# Fitting a minibinder to a YbgC/FadM family thioesterase

A histidine on a target loop stood out at this site, with both a strand and a helix of the starting binder gathered around it. The target was a YbgC/FadM family acyl-CoA thioesterase from Alphaproteobacteria, and its partner was an 88-residue minibinder.

Target sequence: MNNNFENLDGSITGDKHFYRLRVFYEDTDSGQIVYHTNYLKYFERARSSLLNLLKIDQLNLKKEFDIILVVKKVDVNWYKSAKLNDKLVIETCLKYAKNSSITLNQIAFKYDSNNHEHELLVSGVIQIVAINSQNKVRRMNSILNHKFFQNKS

Starting binder: MKLLTFDSAEEFEAYAKKELSKDDVSDNFKAALKLAEKLIKKGLAKSKSKDLHAILEFDENEDGSASVDIGVEFPDITVKGSGSKKAN

Predicted complex (target, then binder):
């Protein structure tokens, strides 16, 4: 059997990235529903997986350029909650990019294997900035030089 | 908002046939499915492969306005499309 980690980082279809996960006990309030803040962790995993899929190495950004990517602002709406063992799909796409920040739309859906329709759970708008070791904001556009992060016109 | 995914043309065709035959499915959603069918057929005619993954995002508001965003990925090409309709 081949050890194949294809799809570990999700996939891109069109202008959108899709990251899949299953809800584990640790994500829930005593095995019931996913705790509100844990959706932010799902969104972070999706963003990190997207960067890796695009071959943007966060460790290299820190080592070579003294840059880390951080969340500056989050705006989230919780519509419904997932439960233990639910399968989720996290969608990420660019809302817009500026010189020193990018803003992403991230949405969590519950996967429904029976009718191809996936239920909306959580939607968010997430602003990311690049900072250096002195907490100074750095320009983003040369760092995220991939069409995924380019404004559509 | 609805997110729909399909791992083959056959899966999409079966789903779409069922939904298009229903009286209680909105005309906007039926139009979205017809657009997706057109894009899948376009891709099948152009691609060297029948393997595909299709994603359809459909949003419809109570005022009758709607939008759809469709992506169809083949190993060798991508076919995309979108549509919208103003409020009634």
């Amino acid at each position: 059997m081949n050890n194949n980690f294809e799809n570990l980082d999700g996939s891109i279809t069109g202008d959108k990235h899709f990251y899949r996960l299953r809800v584990f006990y640790e994500d829930t309030d005593s095995g019931q529903i996913v705790y509100h803040t844990n959706y932010l962790k799902y969104f972070e995993r999706a963003r990190s997986s997207l960067l890796n899929l695009l071959k943007i190495d966060q460790l290299n950004l820190k080592k070579e350029f003294d840059i880390i990517l951080v969340v500056k602002k989050v705006d989230v709406n919780w519509y419904k909650s997932a439960k233990l063992n639910d399968k989720l799909v996290i969608e990420t796409c660019l809302k817009y990019a500026k010189n020193s920040s990018i803003t992403l739309n991230q949405i969590a859906f519950k996967y429904d294997s029976n009718n191809h329709e996936h239920e909306l759970l959580v939607s968010g708008v997430i602003q990311i900035v690049a900072i250096n070791s002195q907490n100074k904001v750095r320009r983003m556009n040369s760092i995220l030089n991939h069409k995924f992060f380019q404004n559509k016109s | 908002m609805k997110l729909l995914t399909f791992d083959s043309a056959e899966e999409f065709e079966a789903y779409a046939k069922k939904e298009l035959s229903k009286d209680d499915v909105s005309d906007n959603f039926k139009a979205a499915l017809k657009l997706a069918e057109k894009l899948i057929k376009k891709g099948l005619a152009k691609s060297k492969s029948k393997d595909l993954h299709a994603i359809l995002e459909f949003d419809e508001n109570e005022d009758g306005s709607a939008s759809v965003d469709i992506g169809v990925e083949f190993p060798d090409i991508t076919v995309k499309g979108s549509g919208s309709k103003k409020a009634n």

All structures and mutation effects here came from computational prediction, and none was measured.

The binder's first strand ran along that loop, with L3 and T5 making backbone hydrogen bonds to target H118 and H116. Other binder strands faced target T13, K16 and F18. Each variant was built from and compared with the reference, meaning the best design up to that point.

## Y to Q at position 15, E to W at position 57

Against the starting design, this pair was predicted to be far worse. Binder Y15, in the first helix, had rested on target H116, while E57, in the second strand, had formed a salt bridge with target K16. The variant could not be placed reliably. Losing the ring or forcing in a bulky tryptophan could each have been responsible.

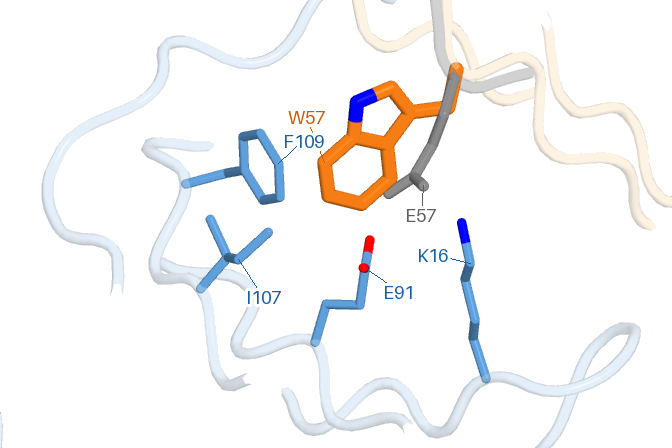
E to W at position 57, overlaid on the earlier pose near target K16 and E91, with the old side chain gray, the new one orange and target residues blue. These views use one predicted model apiece and draw its polar contacts as dashes; the text counts only contacts that most of the models share.

## L to G at position 3

When glycine was introduced here, the predicted complex was much weaker. Binder L3 had lain against target F109 and H118, and without it no dependable binding arrangement emerged. Glycine has no side chain to cover those rings, and its flexibility may also have loosened the first strand.

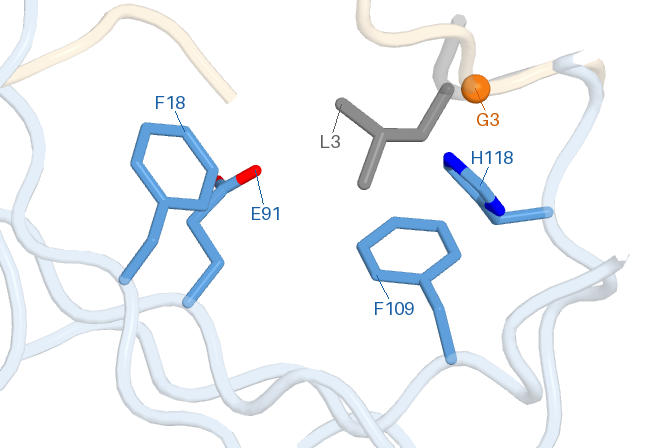
L to G at position 3, overlaid on the earlier pose near target F18, F109 and H118.

## E to S at position 57

Serine at this position was computed to be strongly favorable. Binder E57 had paired with target K16, but at the price of sitting near the negative charge of target E91. S57 hydrogen bonded to both and touched target F18. Elsewhere, binder M1 reached target S123 and binder L3 reached target V89, though binder D69 now lay near the like charge of target D15.

Relieving the repulsion from E91 probably outweighed the lost salt bridge. This variant became the reference.

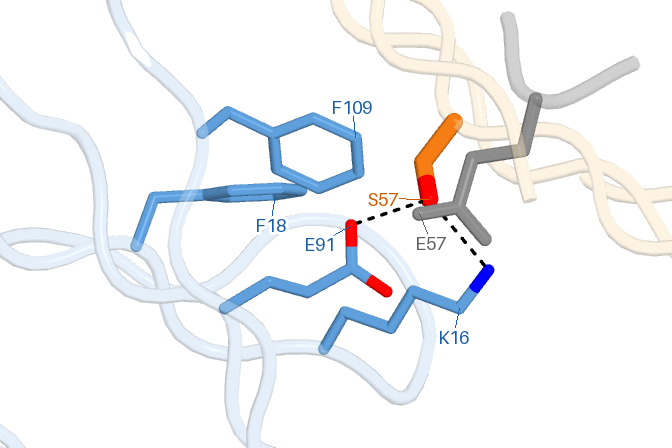
E to S at position 57, with target K16, F18 and E91.

## L to E at position 3, D to E at position 69

Compared with the new reference, this variant was modelled as far worse. Binder L3 had nestled among target F18, V89, F109 and H118, and binder D69, in the third strand, had formed a salt bridge with target K16. No trustworthy pose remained. Burying a charge among greasy side chains is costly, although the longer acid at 69 may have contributed too.

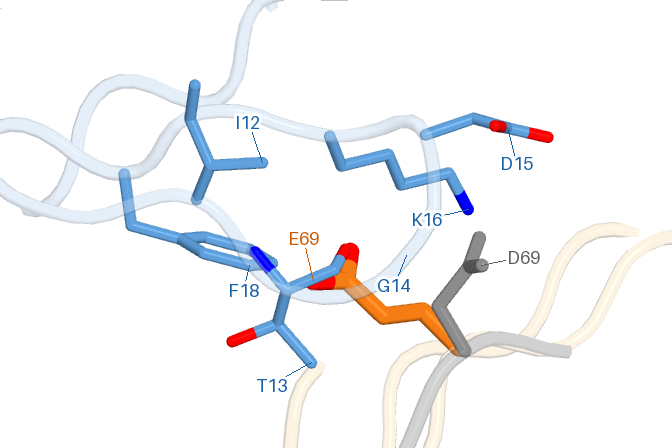
D to E at position 69, overlaid on the earlier pose near target G14, D15 and K16.

## L to Y at position 4, F to N at position 6

With these mutations, predicted binding was much weaker. Both residues sat in the binder's first strand, where L4 had touched target H116 and E117, and F6 had leaned on H116. The variant's placement was uncertain. Disturbed packing around the histidine is a plausible cause, but neither mutation was tested alone.

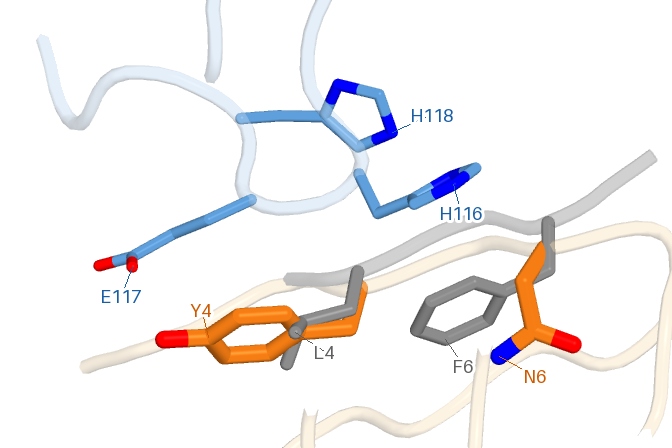
L to Y at position 4 and F to N at position 6, with target H116, E117 and H118.

## E to L at position 11, I to R at position 55

The computed effect of this pair was unfavorable. In the binder's helix, L11 touched target H116 as the glutamate had. In its second strand, R55 kept the isoleucine's contact with target F18 and added hydrogen bonds to target S11 and T13. However, it also brought a positive charge near target R20, which may have cost more than those bonds returned.

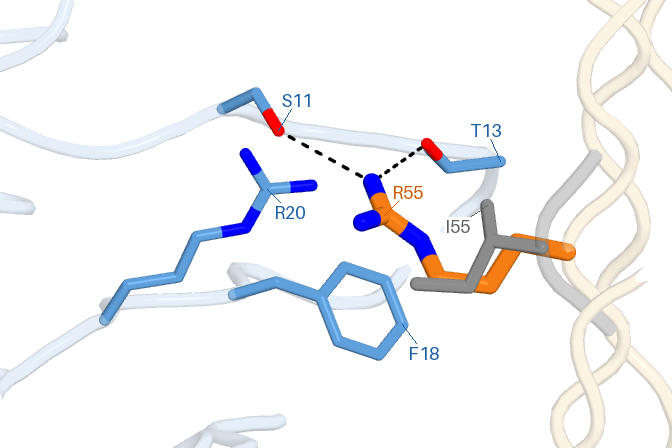
I to R at position 55, with target S11, T13, F18 and R20.

## D to T at position 69

Next to the reference, this single mutation was predicted to be far worse. Binder D69 had made a salt bridge with target K16 and a hydrogen bond to the backbone of target D15. With threonine, the binder found no convincing position. In this background, the aspartate's attractions apparently mattered more than its repulsion from D15.

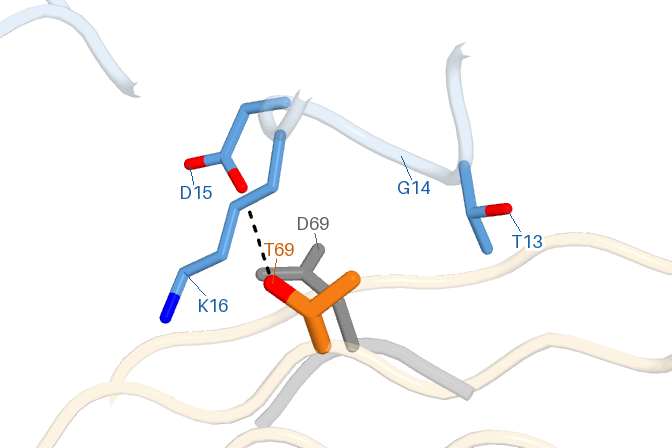
D to T at position 69, with target T13, G14, D15 and K16.

## L to V at position 3, Y to I at position 15

When these two were introduced, the modelled complex was much weaker. Binder L3 had reached into the patch around target F109, and binder Y15 had met target H116, but the variant could not be positioned with confidence. Both replacements were hydrophobic, which suggests that reach or shape mattered at one or both positions.

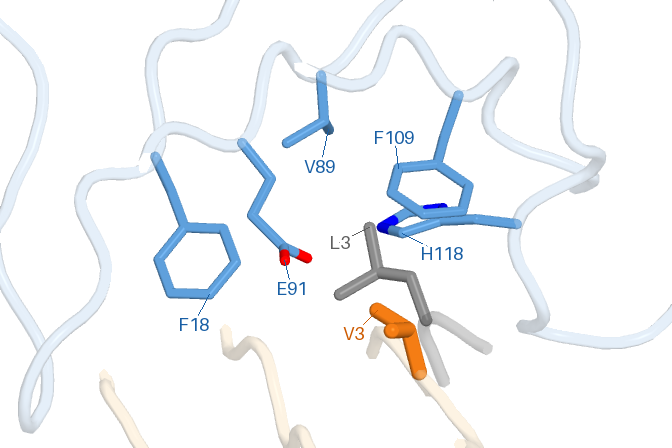
L to V at position 3, with target F18, V89, F109 and H118.

## M to P at position 1, K to V at position 80

Together, these mutations were favorable in the prediction. At the binder's tip, P1 kept the methionine's contact with target I107 and traded target S123 for L120. In the fourth strand, binder K80 had hydrogen bonded to the backbone of target I12, whereas V80 sat against target T13.

Compact nonpolar side chains may have fitted these spots better, and valine generally suits strands. Both were carried into the new reference, their separate contributions unknown.

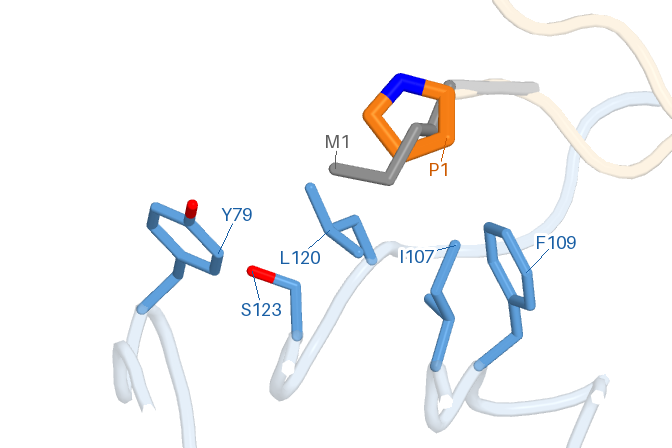
M to P at position 1, with target I107, L120 and S123.

## L to S at position 3

Relative to the updated reference, serine was predicted to be far worse. Binder S3 kept the backbone hydrogen bond with target H118, still touched target F109 and gained a hydrogen bond to target E91. But the leucine's packing against target F18, V89 and H118 was gone. Binder T5 also stopped packing against H118, and binder D69 lost its salt bridge with target K16.

Like the glycine, glutamate and valine variants, this one pointed to a need for a sizeable nonpolar side chain here.

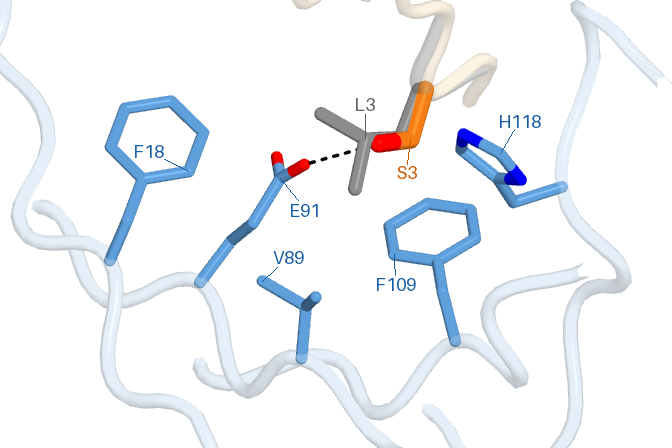
L to S at position 3, with target F18, V89, E91, F109 and H118.

## D to T at position 69, S to K at position 84

With this pair in place, expected binding was much weaker. The binder adopted a different pose, in which T69 hydrogen bonded to target D75 instead of meeting the aspartate's partners, D15 and K16. Binder position 84, in the fourth strand, made no consistent contact before or after. Losing the aspartate probably unsettled the original arrangement.

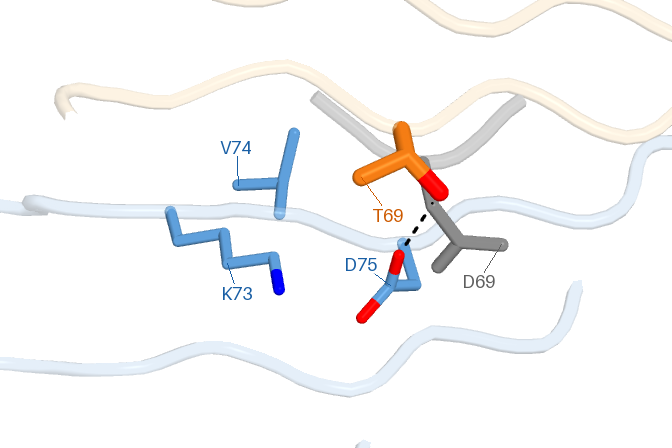
D to T at position 69, with the old binder overlaid on the new pose near target K73, V74 and D75.

## I to V at position 70, S to K at position 84

These mutations had essentially no computed effect, and neither was kept. Binder position 70, in the third strand, only grazed target T13 with either side chain. Binder K84 just brushed target K152, where serine had lacked a regular partner. This made the lysine a less likely cause of the previous variant's drop.

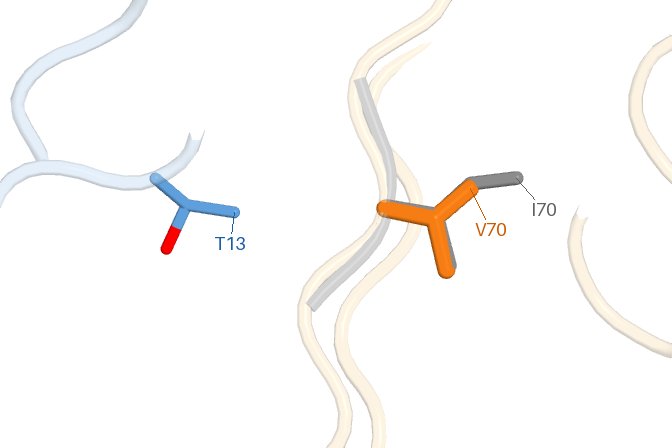
I to V at position 70, with target T13.

## A to I at position 54, D to T at position 69

Against the reference, this combination was predicted to be better. Binder T69 gave up the salt bridge but lay against target T13 and K16, and it hydrogen bonded to target D15 without the aspartate's repulsion. Binder position 54, in the second strand, had no lasting target contact as either residue, and binder S57 lost touch with target F18.

Threonine at 69 had fared badly in both earlier variants, so context evidently mattered. Isoleucine may have steadied the binder's sheet enough to make the salt bridge dispensable, though the contacts do not show how it acted. Both mutations entered the reference.

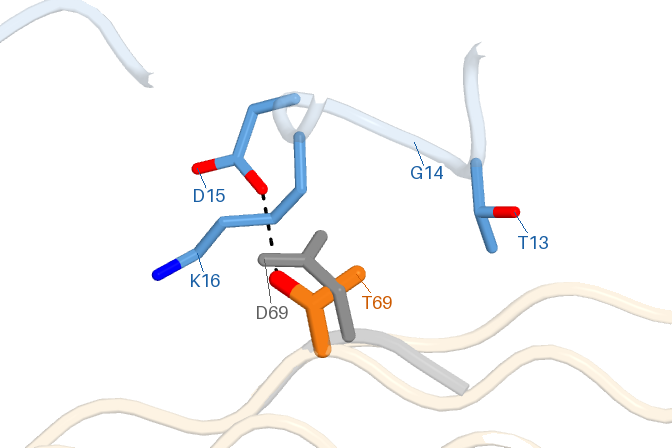
D to T at position 69, shown beside target T13, G14, D15 and K16.

## T to R at position 5, I to V at position 55

When these mutations were made, the predicted complex was much weaker. Binder T5 had hydrogen bonded to target H116 and H118, and binder I55 had covered target F18. No reliable pose was found afterward. A long arginine may have fitted poorly beside the histidines, or valine may have fallen short of the phenylalanine.

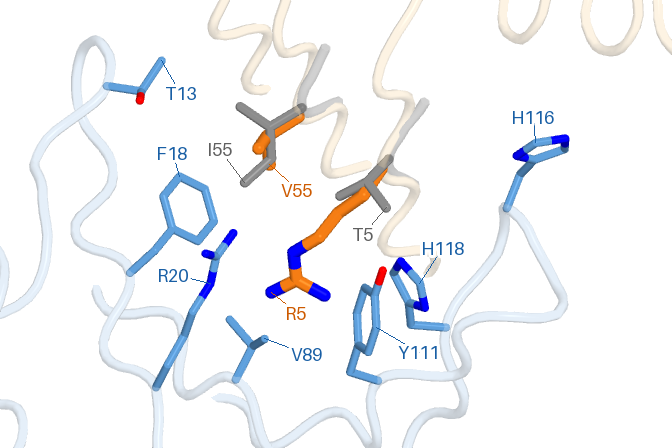
T to R at position 5 and I to V at position 55, overlaid on the earlier pose near target F18, H116 and H118.

## P to M at position 1, S to D at position 57

This pair was modelled as unfavorable. Binder M1 stayed on target I107 but went back from L120 to S123. Binder D57 gained a salt bridge with target K16, while replacing serine's hydrogen bond to target E91 with a like-charge encounter. That echoed the starting glutamate, although losing the proline could share the blame.

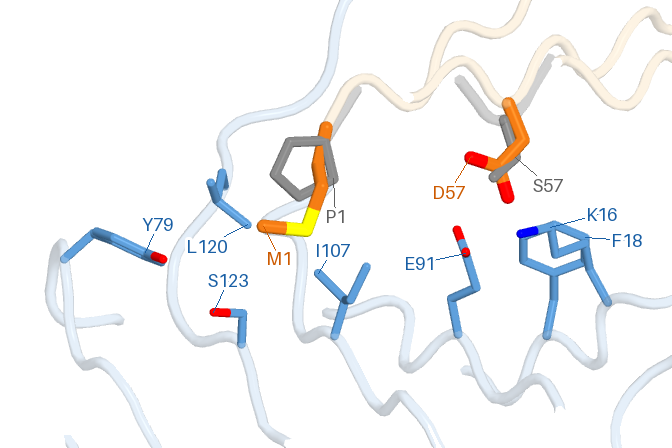
P to M at position 1 and S to D at position 57, with target K16, E91, I107, L120 and S123.

## K to Y at position 2, V to Q at position 80

Set beside the reference, this variant came out worse in the prediction. In the binder's first strand, Y2 still touched target E117 but could not make the lysine's salt bridge. Binder Q80 kept valine's contact with target T13 and added a hydrogen bond to the backbone of target G14. The lost charge pair is a likely cost, but it was not isolated.

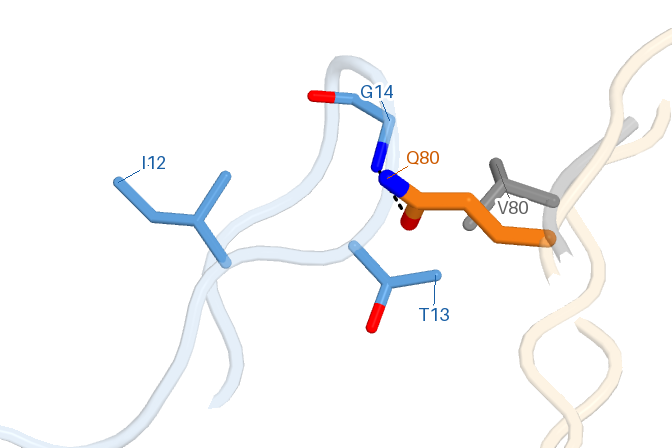
V to Q at position 80, with target I12, T13 and G14.

## The resulting design

The best design overall carried M to P at position 1, A to I at position 54, E to S at position 57, D to T at position 69 and K to V at position 80. It was predicted to be far better than the start, with a confidently modelled interface.

Final binder: PKLLTFDSAEEFEAYAKKELSKDDVSDNFKAALKLAEKLIKKGLAKSKSKDLHIILSFDENEDGSASVTIGVEFPDITVVGSGSKKAN

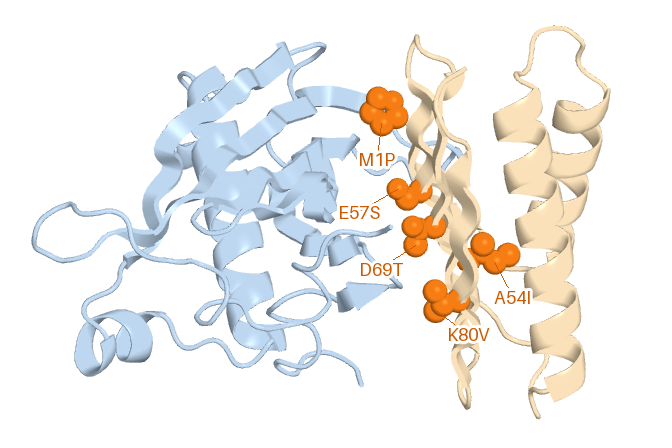
The whole final complex, with the target pale blue, the binder pale orange and side chains that differ from the start as orange spheres.

## What this target wants from a binder

The predictions favored a first strand paired with the backbone of target H116 and H118, with leucine at binder position 3 covering target F18, V89 and F109. Every variant with a smaller or polar residue there fared far worse. Binder K2 paired with target E117, binder L4, T5, F6, E11 and Y15 surrounded target H116, and binder I55 rested on target F18. The results supported keeping these, though each was changed only alongside another mutation.

Near target D15, K16 and E91, the predictions favored small, neutral hydroxyl side chains: serine at binder position 57, and threonine at 69 only when isoleucine occupied 54. Otherwise, aspartate was the better choice at 69. Proline at 1 and valine at 80 were favored as a pair.

The features to avoid, on this computed evidence, were an acid beside target E91, probably a positive charge beside target R20, and a hydrogen bond bought at the expense of the leucine's hydrophobic packing.